# Substitutions in a nanobody against a DUF7768 domain-containing protein

The target is a DUF7768 domain-containing protein from Bacillota.

Target sequence: MKHEKLVYICSPLKGDVEKNILRAKRYCRFAYSKGFIPIAPHIIFTSFLDDDNQDERQDGMQMGLKLLLKCHEIWVFGDVVSEGMVIEIKMAKNYRIPIRRFNAFCDEVEGDILCLKTME

Starting nanobody, numbered sequentially along the chain: QVQLVESGGGMVQPGGSLRLSCAASGFTSSKSLDSWVRRAPGKGPEWVSYIISSSGTTIYADSVKGRFTISRDNAKNTLYLQMNSLKPEDTALYYCARDDFTDDGVREYWGQGTQVTVSS

A model of the two together, with the target as the first chain:
């Protein structure tokens, strides 16, 4: 596989954080298997930033969005969206970054992603 | 009926300041993503800033970071944009937008816009 194009992995983090990180790793492996370079800032940044610190939370969001803007695509996983995911999806639309939607089993699905149920 | 009404636009010299307001009414959801978007003459929409109502987390476009501050008064259901060190390239029609988080998805609402003109 030629790993030349970057894909931003957009998936839930809050709630059951440990399970959400494990799911995000599976989504990264799926993108890798399709020949992409997966970028998942929410997996990486949680290892050294404190989400309860307002400045660090804001910095994490800003850094993640800067990485999104360097990606060729954004891939959104799951059947619910969080507030942070909505920001990422809106930024991708604003900058015309292609958006692909997948369920939690990594099957590509159709439909407007912002019609999904929301969760924090 | 839901409504977003912008105010505070006007004419100002380079280096000046303005504060935009966006009064929201009729919304029943407690969670939203609020934003400012601008449209310069002859150009498409450019997002300026986002704020998550539940956490207060803010995100800025690089072109305005350090000069503009988004904020929200939850008790008054009002969104603000403090614009400092204004430049001629900030001249645009400024819209507030709200992405309302509901059980059935995300619903997007827009105001009618307020004009900001920066010129000598």
């Amino acid at each position: 596989m030629k790993h030349e194009k970057l894909v931003y992995i957009c998936s839930p983090l809050k709630g059951d954080v440990e399970k959400n990180i494990l799911r995000a790793k599976r989504y990264c492996r799926f993108a890798y298997s399709k020949g992409f370079i997966p970028i998942a800032p929410h997996i990486i940044f949680t290892s050294f930033l404190d989400d309860d610190n307002q400045d660090e939370r804001q910095d994490g969001m800003q850094m993640g969005l800067k990485l999104l803007l360097k990606c060729h695509e954004i891939w959104v996983f799951g059947d619910v969206v969080s507030e942070g995911m909505v920001i990422e999806i809106k930024m991708a639309k604003n900058y015309r970054i292609p958006i692909r939607r997948f369920n939690a089993f990594c099957d590509e699905v159709e439909g407007d992603i912002l019609c999904l149920k929301t969760m924090e | 009926q839901v409504q977003l009404v912008e105010s505070g636009g006007g004419m100002v010299q380079p280096g000046g300041s303005l504060r935009l307001s966006c009064a929201a009414s009729g919304f029943t959801s407690s969670k939203s993503l609020d934003s400012w978007v601008r449209r310069a003459p002859g150009k498409g929409p450019e997002w300026v800033s986002y704020i998550i109502s539940s956490s207060g987390t803010t995100i800025y476009a690089d072109s305005v970071k350090g000069r503009f501050t988004i904020s929200r008064d939850n008790a008054k259901n009002t969104l603000y944009l403090q614009m400092n060190s204004l430049k001629p390239e900030d001249t645009a029609l400024y819209y507030c937008a709200r992405d309302d988080f509901t059980d059935d998805g995300v619903r997007e609402y827009w105001g009618q816009g307020t004009q900001v003109t920066v010129s000598s």

All structures and binding effects described here are computed rather than measured.

## Leu33 to Tyr

Changing the nanobody's Leu33 to Tyr, in CDR1, is predicted to be very harmful. In the starting design, our first baseline, the leucine rests against target Ile87, a hydrophobic helix residue. With tyrosine, no reliable binding arrangement emerges, perhaps because the larger, hydroxyl-bearing ring fits poorly there.

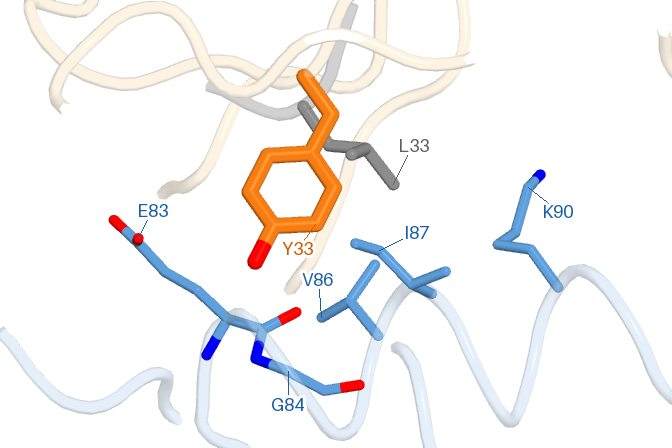
Leu33 to Tyr, with the old side chain in gray, the new one in orange, and target Glu83, Val86, Ile87 and Lys90 in blue. Each close-up shows one of several predicted models, with close polar atoms joined by dashes; the text goes by what most predictions agree on, which may be fewer bonds.

## Leu33 to Glu

The design with Leu33 to Glu is predicted to bind far worse. It too cannot be placed on the target with confidence. Glutamate is closer to leucine in size but charged, so the two results suggest that target Ile87 needs a partner both nonpolar and moderate in bulk. Leu33 stays.

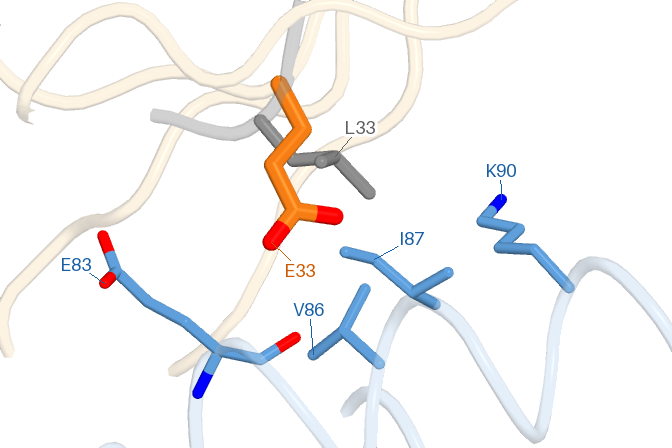
Leu33 to Glu, beside target Glu83, Val86, Ile87 and Lys90.

## Ser54 to Arg

In CDR2, Ser54 to Arg is predicted to be helpful. Serine hydrogen-bonds to target Glu83, whereas arginine forms a salt bridge with it and also reaches the backbone of target Glu120. A long, positive side chain plausibly suits this acidic patch.

Elsewhere, nanobody Lys31 gains a hydrogen bond to the backbone of target Met119, and nanobody Tyr50 trades its hydrogen bond to target Asn94 for contact with Ile87. This design becomes the baseline.

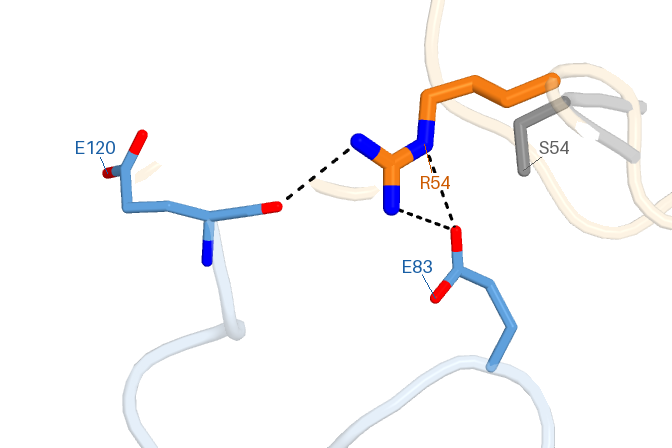
Ser54 to Arg, with target Glu83 and Glu120.

## Phe101 to Glu

Much worse binding is predicted for Phe101 to Glu, in CDR3. The phenyl ring lies against target Ser82, Glu83, Val86 and Thr118, while the variant yields no trustworthy complex. Glutamate probably sacrifices that packing and brings a like charge close to target Glu83. Phe101 is retained.

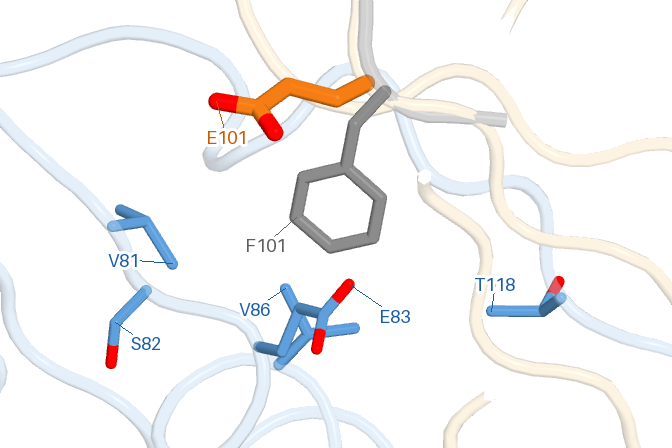
Phe101 to Glu, among target Ser82, Glu83, Val86 and Thr118.

## Gly56 to Arg

Gly56 to Arg, in CDR2, is predicted to be harmless but no improvement. Both residues only graze target Gln54 and Gln58, so the added charge apparently finds no partner. The baseline keeps glycine.

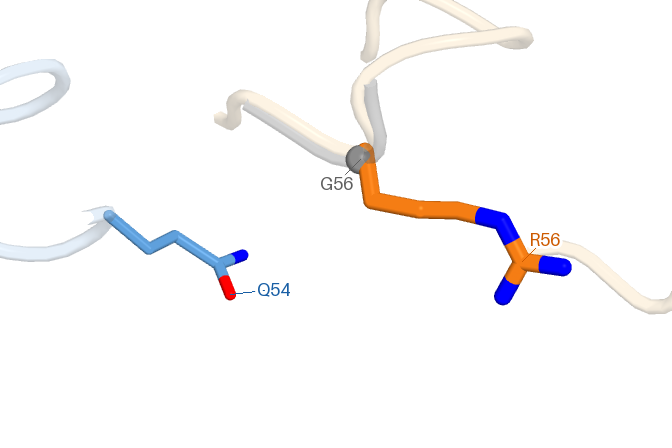
Gly56 to Arg, near target Gln54.

## Ile59 to His

The CDR2 substitution Ile59 to His is predicted to be strongly harmful. In the baseline, isoleucine contacts target Met61. Histidine instead hydrogen-bonds to target Gln62 and touches Leu65 and Met91. These contacts do not explain the loss, although burying a polar ring among hydrophobic side chains may be costly. Ile59 stays.

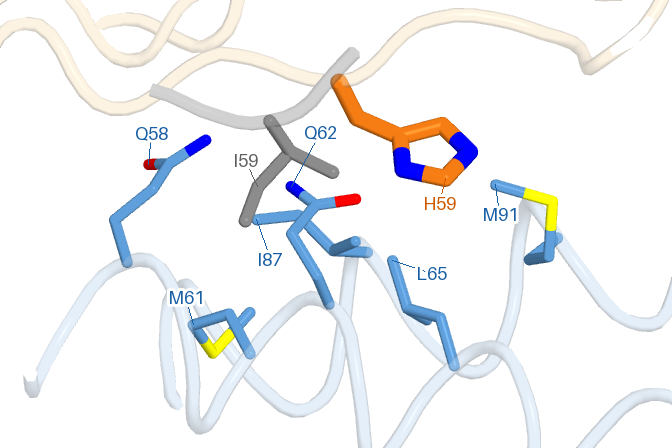
Ile59 to His, with target Met61, Gln62, Leu65 and Met91.

## Glu108 to Trp

With Glu108 to Trp in CDR3, the nanobody is predicted to bind far worse. Glutamate forms a salt bridge with target Lys90, and with tryptophan the nanobody's placement becomes uncertain. Lost charge, added bulk or both could be responsible. The baseline is unchanged.

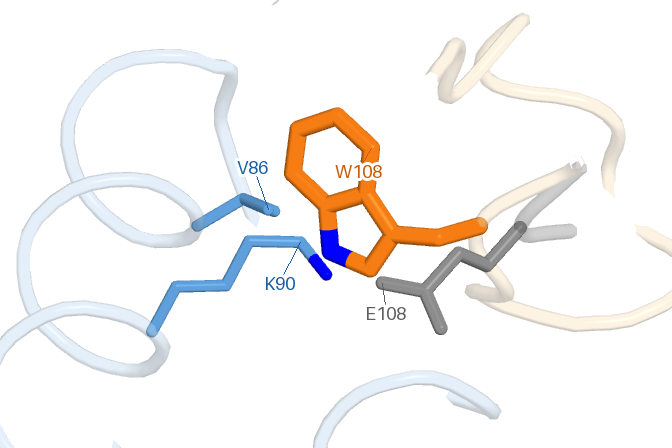
Glu108 to Trp, with the variant overlaid on the baseline's pose beside target Val86 and Lys90.

## Ile52 to Leu

Ile52 to Leu, in CDR2, gives a design predicted to bind better. Both isomers sit against target Glu83 and Ile87, while nanobody Tyr50 leaves target Ile87 and recovers its hydrogen bond to Asn94. Moving the side chain's branch point may let these neighbors settle more comfortably. Leu52 joins Arg54 in the baseline.

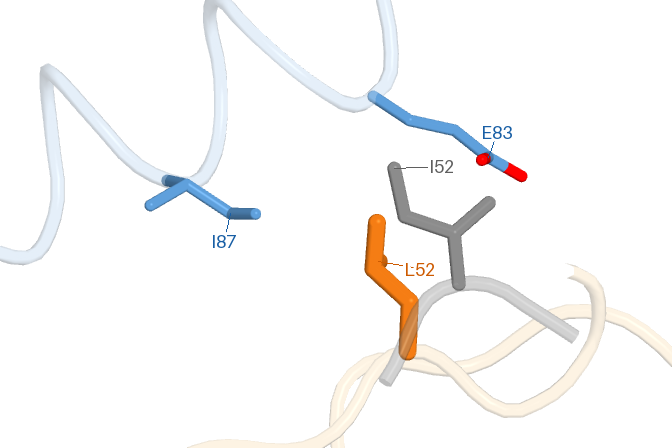
Ile52 to Leu, beside target Glu83 and Ile87.

## Leu52 to Thr

Changing Leu52 to Thr is predicted to be harmful. Threonine still touches target Glu83 but loses Ile87, and a new hydrogen bond from nanobody Ser55 to target Glu83 evidently does not compensate. Isoleucine and leucine both reach Ile87, suggesting that nonpolar reach matters here. Leu52 remains.

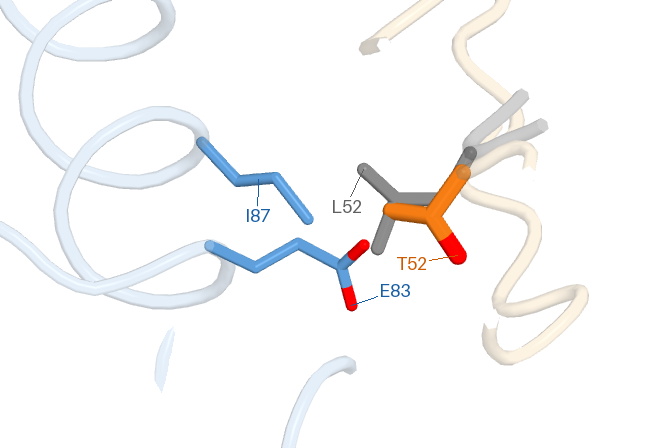
Leu52 to Thr, beside target Glu83 and Ile87.

## Glu108 to Ala

The design carrying Glu108 to Ala is predicted to bind worse. Alanine gives up the salt bridge with target Lys90 and makes no lasting contact of its own. Since both a small and a large uncharged replacement do harm, the charge pair itself probably contributes. Glu108 is kept.

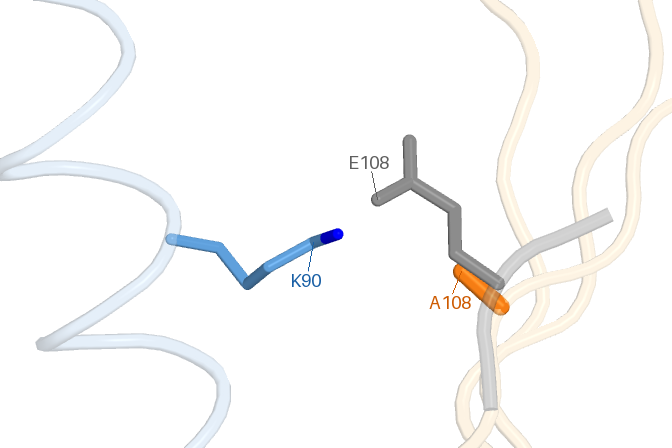
Glu108 to Ala, with target Lys90.

## Lys31 to Ile

Little change is predicted from Lys31 to Ile, in CDR1. Lysine's salt bridge with target Glu120 in the current baseline gives way to isoleucine packing against Glu83. Nanobody Trp47 also gains a hydrogen bond to target Tyr95, and nanobody Arg54 adds packing with target Glu83. Gains and loss may cancel, and Lys31 stays.

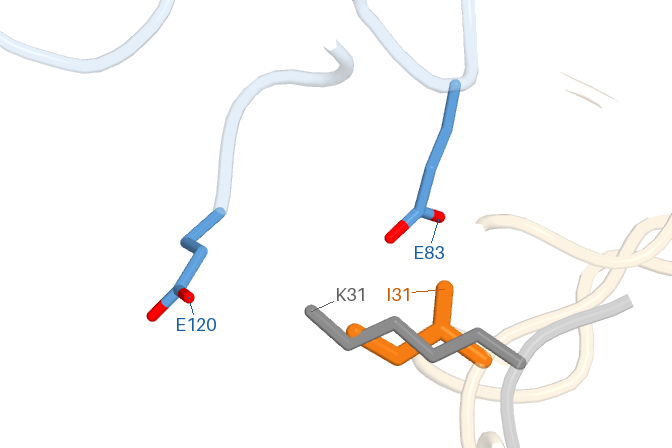
Lys31 to Ile, with target Glu83 and Glu120.

## Asp99 to Glu

Asp99 to Glu, in CDR3, is predicted to be very harmful. Aspartate lies against target Lys90 and forms a salt bridge with it, but the glutamate variant has no dependable modelled position. Because the charge is unchanged, the likely difficulty is fitting an extra methylene group into a snug site. Asp99 is retained.

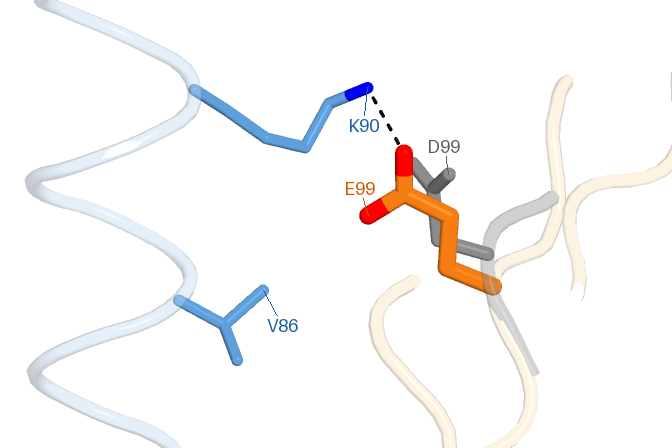
Asp99 to Glu, near target Val86 and Lys90.

## Gly105 to Phe

Worse binding is predicted for Gly105 to Phe, in CDR3. Glycine only skims target Leu114, Cys115 and Leu116. Phenylalanine packs against Leu116, but the backbone hydrogen bond between nanobody Val106 and target Leu114 disappears. Glycine may permit the loop shape that this bond needs, and it stays.

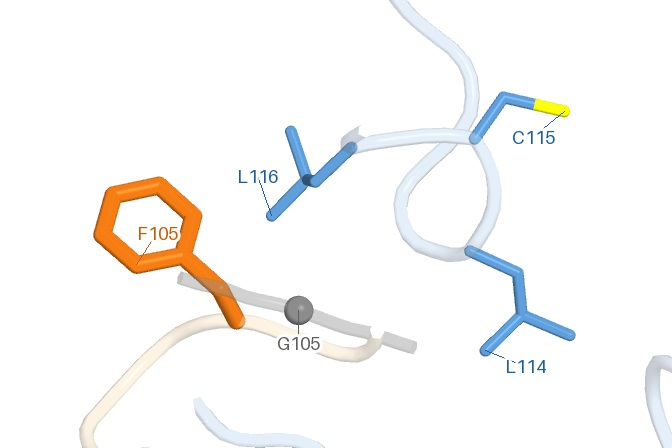
Gly105 to Phe, alongside target Leu114, Cys115 and Leu116.

## Thr57 to Phe

The CDR2 substitution Thr57 to Phe is predicted to be helpful. Threonine scarcely reaches target Gln58 and Met61, whereas phenylalanine packs against both, along with Gln62, Leu65 and Ile87. Covering this partly hydrophobic helical surface appears to outweigh a lost hydrogen bond between the backbone of nanobody Thr58 and target Gln58. Phe57 enters the baseline.

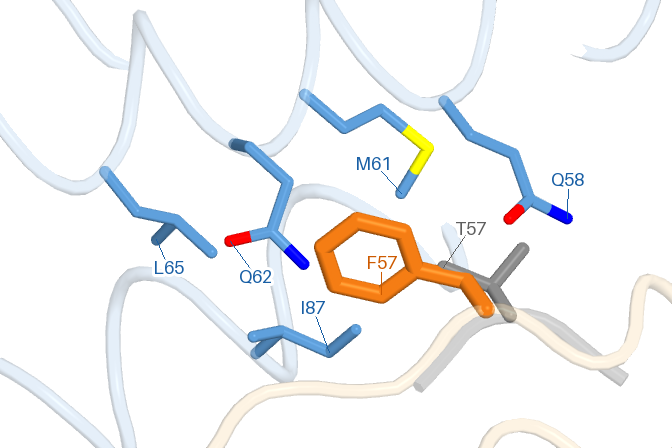
Thr57 to Phe, among target Gln58, Met61, Gln62, Leu65 and Ile87.

## Asp103 to Gly

Asp103 to Gly, in CDR3, is predicted to be neutral. Aspartate merely brushes target Lys117, while glycine's backbone hydrogen-bonds to target Thr118. Nanobody Thr102 loses its own bond to Thr118, and nanobody Lys31 gains one to the backbone of target Met119. This looks like a redistribution of contacts, and it is not carried forward.

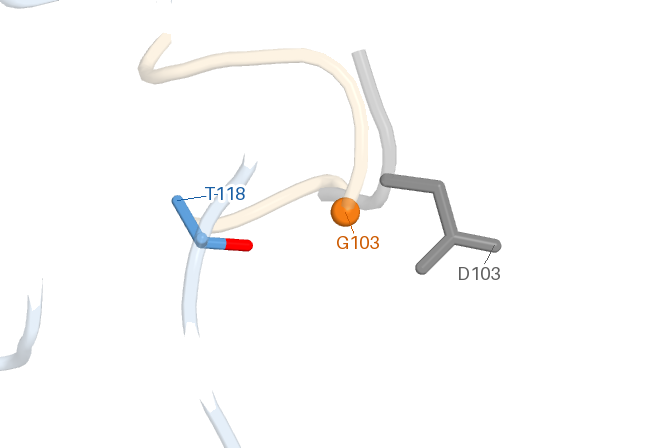
Asp103 to Gly, with target Thr118.

## Asp103 to Glu

With Asp103 to Glu, the design is predicted to bind about as well as the baseline. Either acid makes only marginal contact with target Lys117, which probably explains why extra length is tolerated here, unlike at nanobody position 99. Asp103 stays.

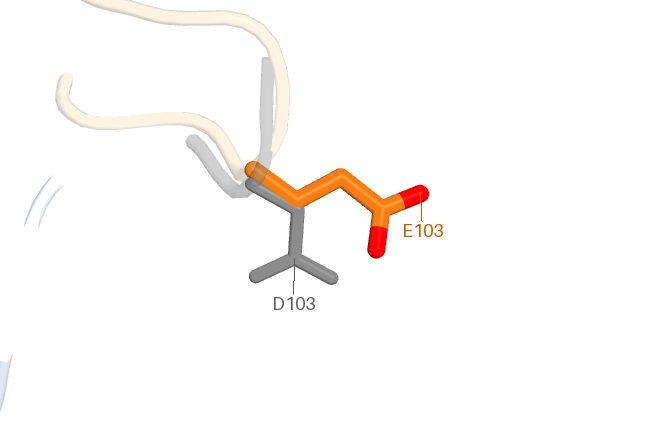
Asp103 to Glu, with no target residue close enough to be drawn.

## Asp104 to Ile

Changing Asp104 to Ile, in CDR3, is predicted to be harmless, without benefit. Both side chains remain at the fringe of target Cys115 and Leu116. Nanobody Lys31 gains contact with target Glu83 and a hydrogen bond to the Met119 backbone, while nanobody Arg54 loses a salt bridge it makes with target Glu120 in the baseline. These shifts seem to balance, and Asp104 is kept.

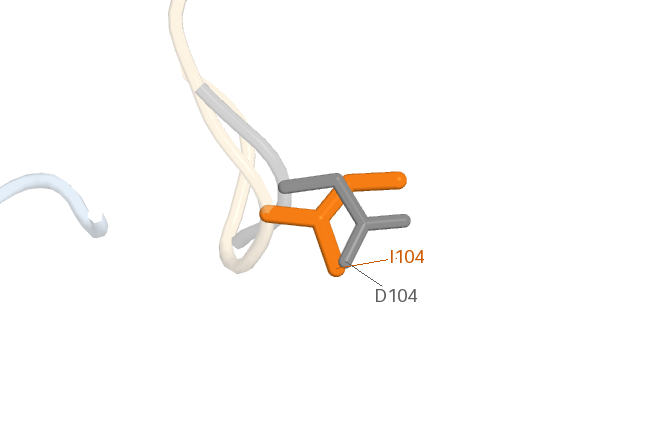
Asp104 to Ile, with no target residue near enough to show.

## The final design and what the target favors

The best design combines Ser54 to Arg, Ile52 to Leu and Thr57 to Phe, all in CDR2. It is predicted to bind far better than the start, with a confidently modelled interface.

Final sequence: QVQLVESGGGMVQPGGSLRLSCAASGFTSSKSLDSWVRRAPGKGPEWVSYILSRSGFTIYADSVKGRFTISRDNAKNTLYLQMNSLKPEDTALYYCARDDFTDDGVREYWGQGTQVTVSS

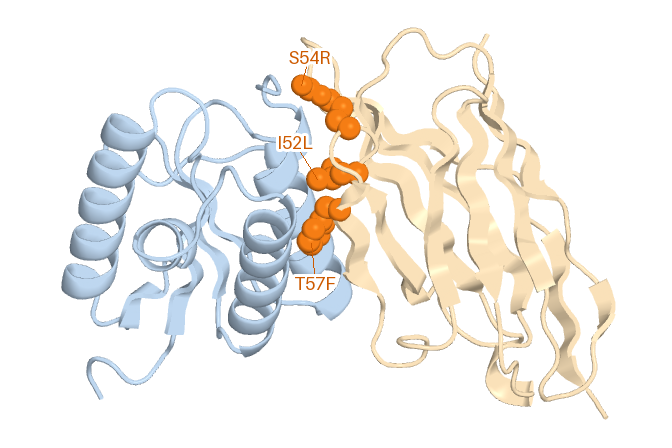
The whole final complex, with the target in pale blue, the nanobody in pale orange and the side chains that differ from the start as orange spheres.

The predictions favor nonpolar cover for the target's helices. Leucines at nanobody positions 33 and 52 meet target Ile87, an aromatic ring at 57 spans target Met61, Leu65 and Ile87, and isoleucine at 59 adjoins target Leu65. Nanobody Phe101 covers target Glu83, Val86 and Thr118. Nanobody Trp47 and Tyr50 contact target Met91 and Asn94, although neither is varied here.

Around this packing, the predictions favor complementary charges: a long, basic side chain at nanobody position 54 for target Glu83 and Glu120, and the acids Asp99 and Glu108 for target Lys90. They also favor glycine at nanobody position 105, next to the backbone pairing of Val106 with target Leu114.

The changes to avoid in the nanobody, by these predictions, are polar or charged replacements at 33, 52, 59 and 101, a longer acid at 99, loss of the acid at 108, and bulk at 105. The substitutions tried at 31, 56, 103 and 104 make little predicted difference.